Substitutions in a minibinder against a Flavobacteriaceae four helix bundle protein

The target is a four helix bundle protein from Flavobacteriaceae, with this sequence: MDYKKLDAWKHGFELVSLIYDETKSYPSEEIYGLVSQMRRSAVSIVSNIAEGSSRNSFKDYYRFIEIAYGSTVELETQVLISIRLGYLKSDSILEEITQLKKLLNGLKRYLKTKF

The binder starts from this sequence: MSEEEKEERLEELEEELEEIIEEIERTSGDDEDAKRLIEKMDSLLMSAFQDFRSPTVPEEIAELKEELESEEGNPFAERLIEVVDGIEELIRES

All structures and binding outcomes here are predicted by a computer model, and none is measured.

What does E18N/D42E do to the starting binder, where E18 in helix 1 grazes target K114 and D42 in helix 2 forms a salt bridge with it? The mutant is predicted to bind about as well, so the start remains the running best. N18 hydrogen bonds to K114 and E42 keeps the salt bridge, which suggests that the lysine accepts either arrangement of polar partners.

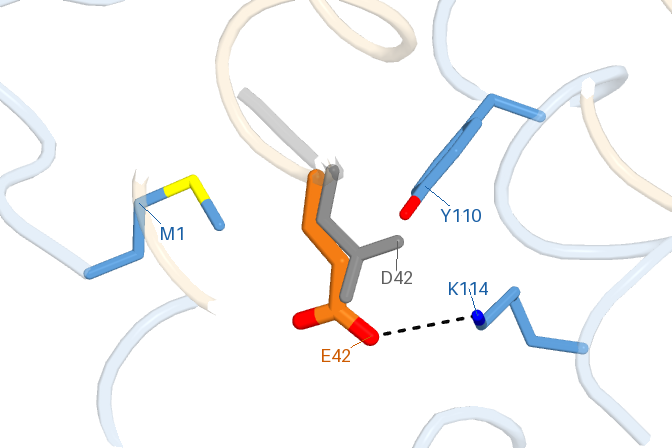
D42E is shown near target M1, Y110 and K114, with the old side chain gray, the new one orange and target residues blue. Only one of the repeated predictions is pictured each time, with dashes for its possible hydrogen bonds; the text follows the consensus of the predictions, so the two can differ.

How does E7M/Q50M fare, given that binder E7 in helix 1 packs against target R109, while Q50 in helix 2 lies against target L107 and hydrogen bonds to the A8 backbone? The pair is predicted to be advantageous and becomes the running best. M7 still rests on R109, and binder E4 gains a salt bridge to that arginine. M50 gives up the hydrogen bond but nestles against target L6, L103 and L107. A flexible nonpolar chain plausibly suits these leucines better than an amide, though neither substitution is tested alone.

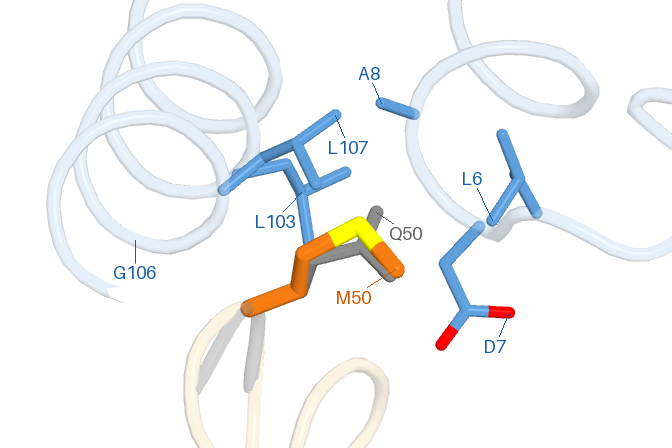
Q50M is shown with target L6, A8, L103 and L107.

What follows from E11N/D42L, when binder E11 in helix 1 forms a salt bridge with target R109 and D42 forms one with target K114? By the model, this mutant is far less likely to bind, and it is dropped. It has no reliable position on the target. Removing both negative charges beside a positive surface is a likely cause, but their shares cannot be separated.

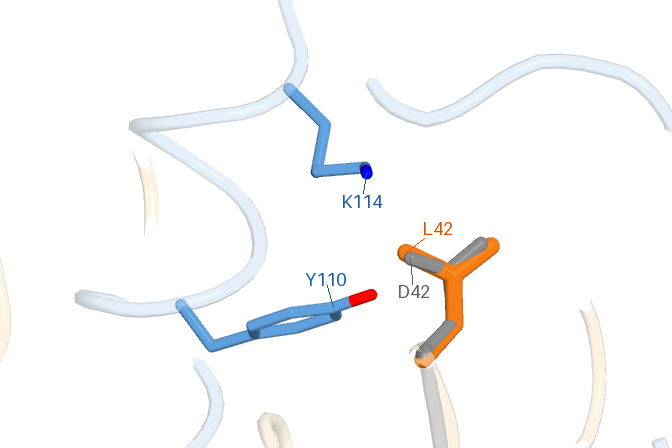
D42L is overlaid on the earlier design's pose, beside target Y110 and K114.

What about D42H alone, at the binder aspartate that pairs with target K114? It is predicted to be tolerated, leaving the running best unchanged. H42 hydrogen bonds to target Y110 and K114, and binder E14 gains packing against K114. These contacts may make up for the salt bridge, so position 42 does not seem to require a negative charge.

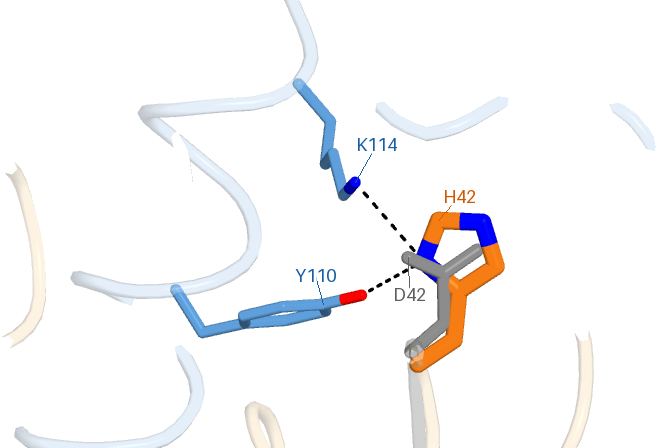
D42H appears with target Y110 and K114.

Binder S43, in helix 2, only brushes target M1, so what does S43M do? The mutant is predicted to bind better and takes over as the running best. M43 reaches target L6, and binder M50 now also packs against target A8. The longer side chain probably extends the nonpolar interface onto a surface that serine is too short to cover.

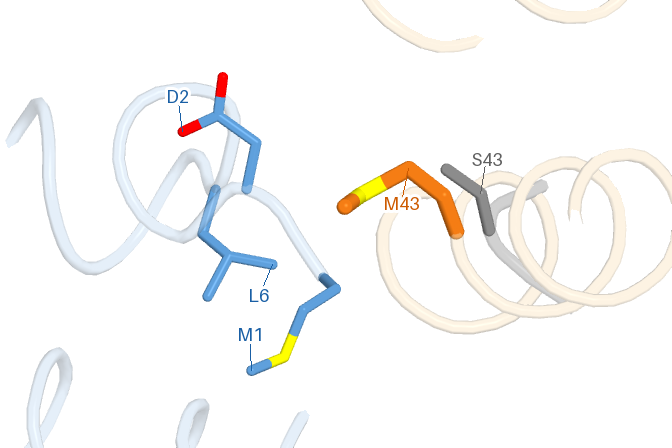
S43M is drawn with target M1, D2 and L6.

What happens with E4Q/S54T, where binder E4 in helix 1 is paired with target R109, and S54, in the loop after helix 2, hydrogen bonds to target D7? Predicted binding is much worse, and the mutant is set aside. Q4 and T54 hardly reach those partners. Although binder M46 gains target M1, M43 loses L6 and M50 loses A8. Weakening polar anchors at both ends may shift the helices, but either substitution could be responsible.

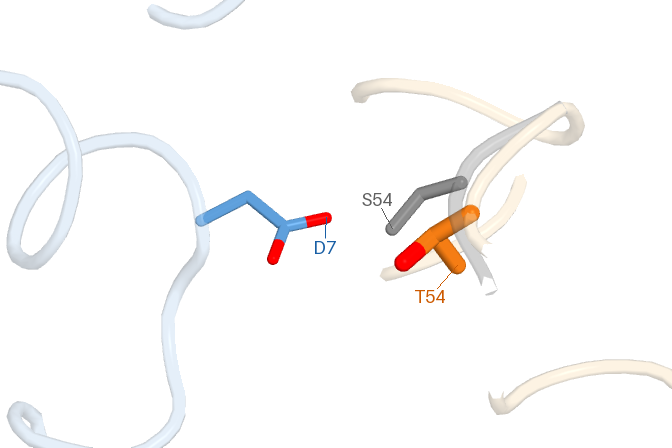
S54T is shown beside target D7.

How does M46E change things, given that binder M46, midway along helix 2, packs against target L6, L107 and Y110? It is predicted to be severely damaging and is not kept. The model finds no dependable way to seat this mutant. A carboxylate among these largely nonpolar side chains would probably shed its water with little in return.

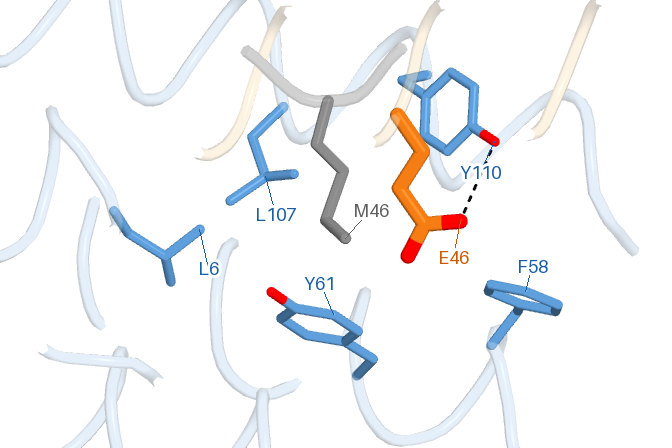
M46E is shown among target L6, F58, Y61, L107 and Y110.

What comes of E11Q/E14M, at the binder's helix 1 glutamates that form salt bridges with target R109 and K114, respectively? The model makes binding far less likely, so the running best stands. The mutant's placement is uncertain. Both replacements are similar to glutamate in length but uncharged, which points to charge as important at one or both positions.

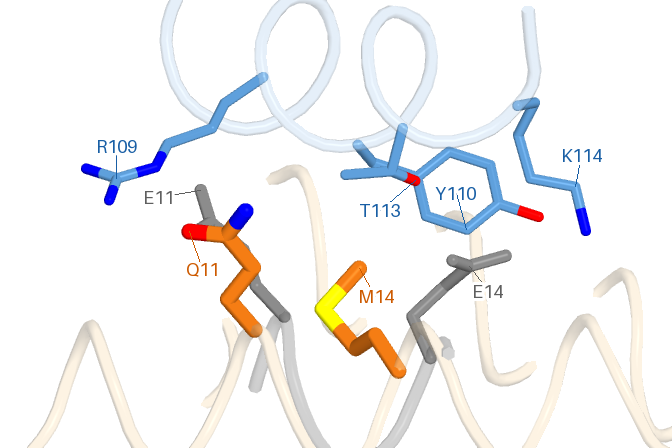
E11Q/E14M is laid onto the earlier design's pose, near target R109, Y110, T113 and K114.

Neither binder S47 in helix 2 nor E93 in helix 4 keeps steady contact with the target, so how does S47N/E93L fare? This mutant is more likely to bind, by the model, and is the new running best. N47 hydrogen bonds to the backbone of target K5 and D7. Binder M43 gains target K5, M46 gains M1, and F49 gains T113. An amide fastening the target's N-terminal stretch is a plausible explanation. L93 makes no lasting contact, although an indirect contribution cannot be excluded.

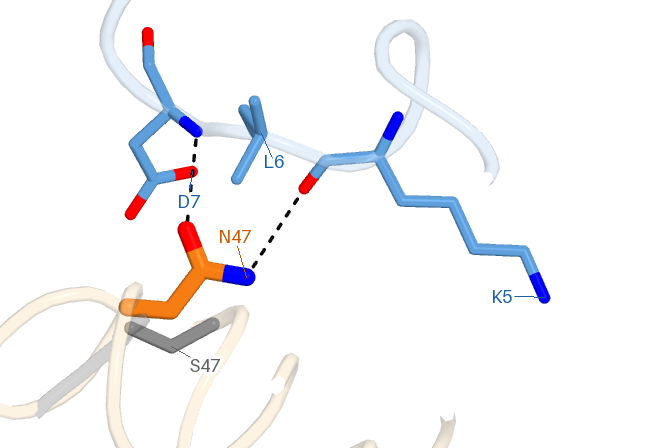
S47N appears with target K5, L6 and D7.

What is the effect of E14Q/M50Y, where binder E14 pairs with target K114 and M50 sits among target L6, A8, L103 and L107? The pair is predicted to bind far worse and is discarded. No trustworthy bound arrangement emerges. Glutamine cannot form the salt bridge, and a rigid tyrosine ring may fit poorly where methionine can bend, so either could account for the loss.

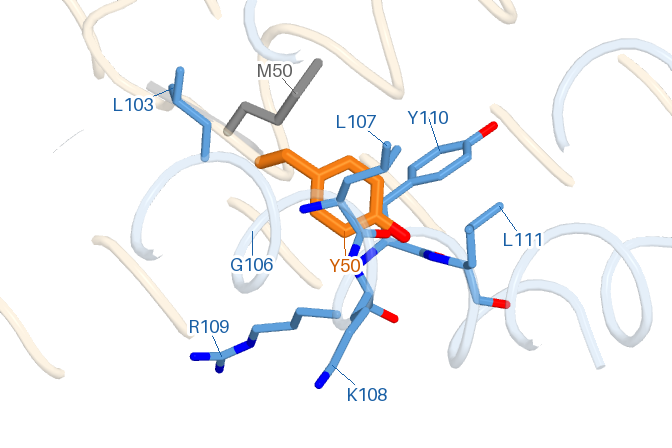
M50Y is overlaid on the earlier design's pose, with target L103, G106, L107 and Y110.

How does D42H/D51G do, now that binder D42 only skims target M1, Y110 and K114, while D51, just past helix 2, forms a salt bridge with target K102? It is predicted to be highly damaging, and the running best holds. H42 lightly touches target F58, Y110 and K114, and G51 has no steady partner. Binder M46 and M50 pick up target Y61 and D7, but F49 loses T113 and T56 loses its packing on D7. Since D42H was tolerated in an earlier design, suspicion falls on D51G, which removes a charge pair and may loosen the loop.

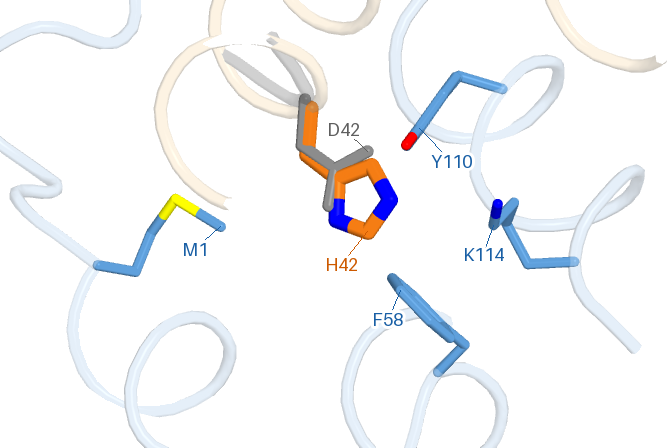
D42H is drawn with target M1, F58, Y110 and K114.

What does E39D do at a position in the binder's helix 2 that only grazes target M1? Predicted binding is essentially unchanged, and the substitution is not carried forward. D39 makes the same faint contact, so side-chain length probably matters little between these acids at the rim.

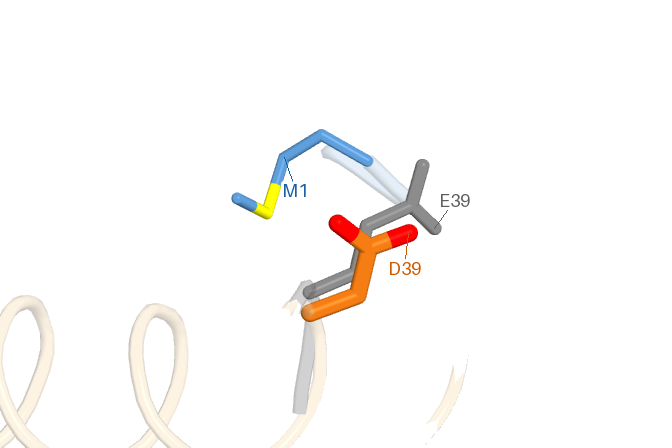
E39D is shown near target M1.

What about E39D/F49D, which combines that rim substitution with one at binder F49, a helix 2 ring lying against target R109, Y110 and T113? The mutant is much less likely to bind, by the model, and is not kept. D39 still grazes M1, while D49 only brushes target K102, L103 and G106. Binder E4 and E11 lose their salt bridges to R109, and E14 switches from K114 to R109. Because E39D alone is tolerated in this same design, the loss points to F49D. The broad ring probably holds the helices in register in a way that a small acid cannot.

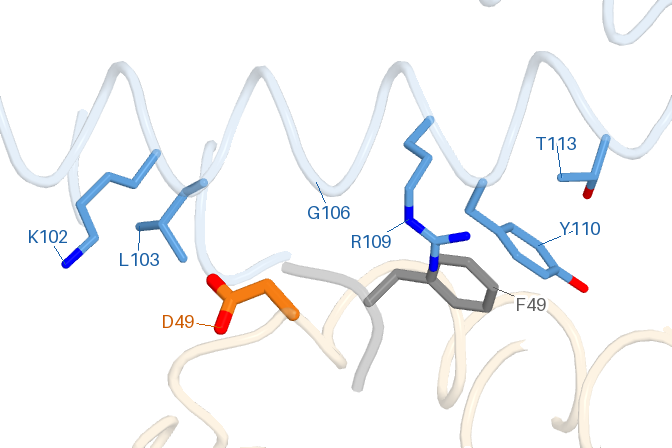
F49D appears with target K102, L103, G106, R109, Y110 and T113.

What results from D51A/S54K in the binder's loop, where D51 pairs with target K102 and S54 hydrogen bonds to target D7? Predicted binding falls steeply, so the running best stays. The model cannot place the mutant with confidence. Alanine removes the partner of K102, and the added lysine may be repelled by that same residue, though the two effects are not separated.

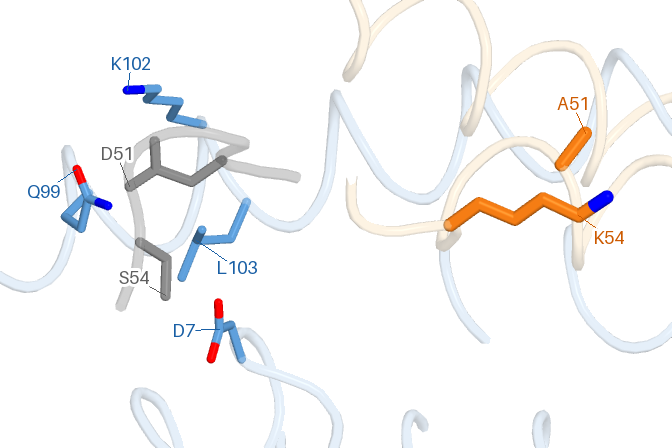
D51A/S54K is laid onto the earlier design's pose, beside target D7, Q99, K102 and L103.

How does S54Y/E60Q compare, changing the binder serine bonded to target D7 and a helix 3 glutamate that just reaches target K5? It is predicted to bind about equally well and does not replace the running best. Y54 packs against target D7, Q99 and L103 and hydrogen bonds to Q99. Q60 remains marginal, and binder F49 loses target T113. The ring's new contacts may offset the lost bond to D7, suggesting that serine is not the only option here.

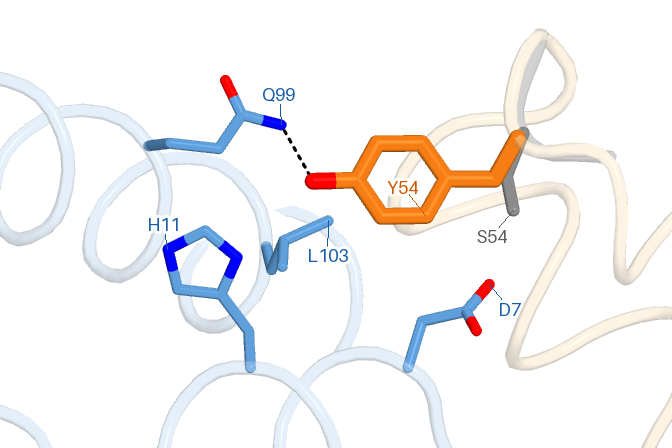
S54Y is shown with target D7, H11, Q99 and L103.

What happens with E18K/L45K, given that binder E18 now forms a salt bridge with target K114, and L45 in helix 2 rests on target Y110? The model predicts much worse binding, and the mutant is dropped. It has no convincing position on the target. K18 would face a like charge and K45 would put a charge against the tyrosine ring, either of which could be costly.

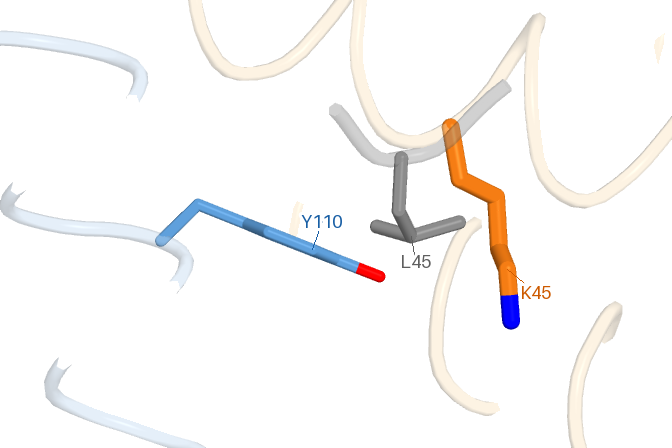
L45K is drawn beside target Y110.

What does E39R/F49E do, where binder E39 skims target M1 and F49 packs against target R109, Y110 and T113? The pair is predicted to be very damaging and is not adopted. R39 still just touches M1. E49 lies against target G106, R109 and Y110, with a salt bridge and a backbone hydrogen bond to R109. However, binder E4 and M7 lose R109, and E14 loses its salt bridge to K114. As with aspartate, an acid seems a poor replacement for the ring and may compete with helix 1 for the arginine, though E39R could contribute.

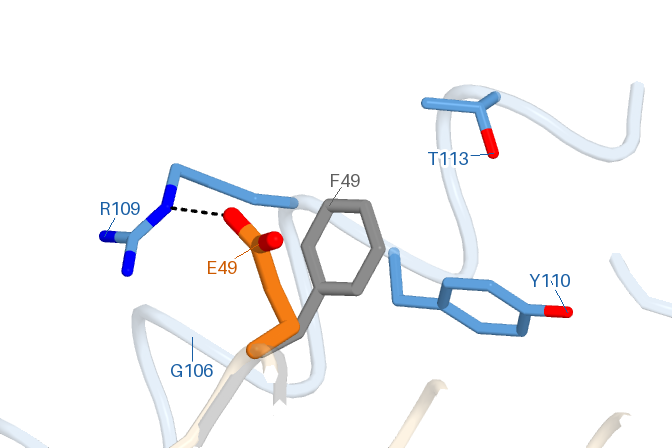
F49E appears with target G106, R109, Y110 and T113.

How does M46L fare, at the binder methionine packed against target M1, L6, L107 and Y110? The mutant is predicted to bind worse, though the drop is smaller than with glutamate, and it is not kept. L46 touches the same residues, and binder M50 gains target D7, so the contacts do not explain the result. Branched leucine may simply fit less snugly than methionine.

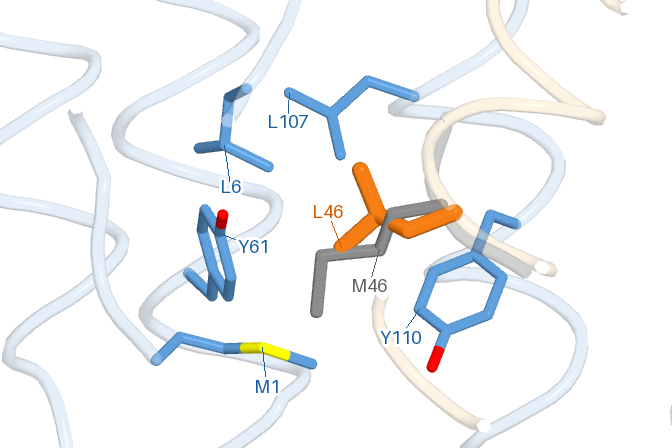
M46L is shown among target M1, L6, Y61, L107 and Y110.

The best design overall carries E7M/S43M/S47N/Q50M/E93L. It is predicted to bind far better than the start, with a confidently modelled interface, and has this sequence: MSEEEKMERLEELEEELEEIIEEIERTSGDDEDAKRLIEKMDMLLMNAFMDFRSPTVPEEIAELKEELESEEGNPFAERLIEVVDGIEELIRLS

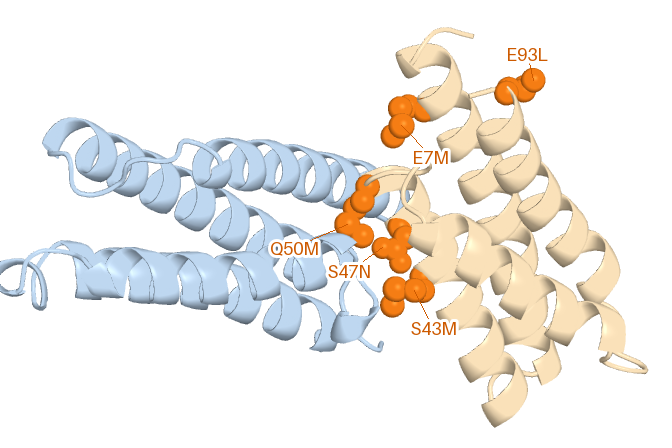
The final complex has the target in pale blue, the binder in pale orange and side chains that differ from the start as orange spheres.

For this target, the predictions favor a nonpolar face on the binder's helix 2. Methionines at 43, 46 and 50 cover the patch around target L6, L103 and L107, with methionine preferred even to leucine at 46. Binder L45 and the ring of F49 rest on target Y110, and M7 lies against target R109.

Around that center, the predictions favor acids facing the target's positive residues: binder E4 and E11 for R109, E14 and E18 for K114, and D51 for K102, although these are tested only in paired substitutions. Binder N47 supplies an amide for the backbone of target K5 and D7, while S54 and T56 offer hydroxyls to D7. Binder positions 39, 42 and 60 tolerate some polar alternatives, and 54 can take tyrosine. The changes to avoid are acids at 46 or 49 and, less certainly, lysine at 18 or 45, tyrosine at 50, and removal of the charges that pair with target R109, K114 and K102.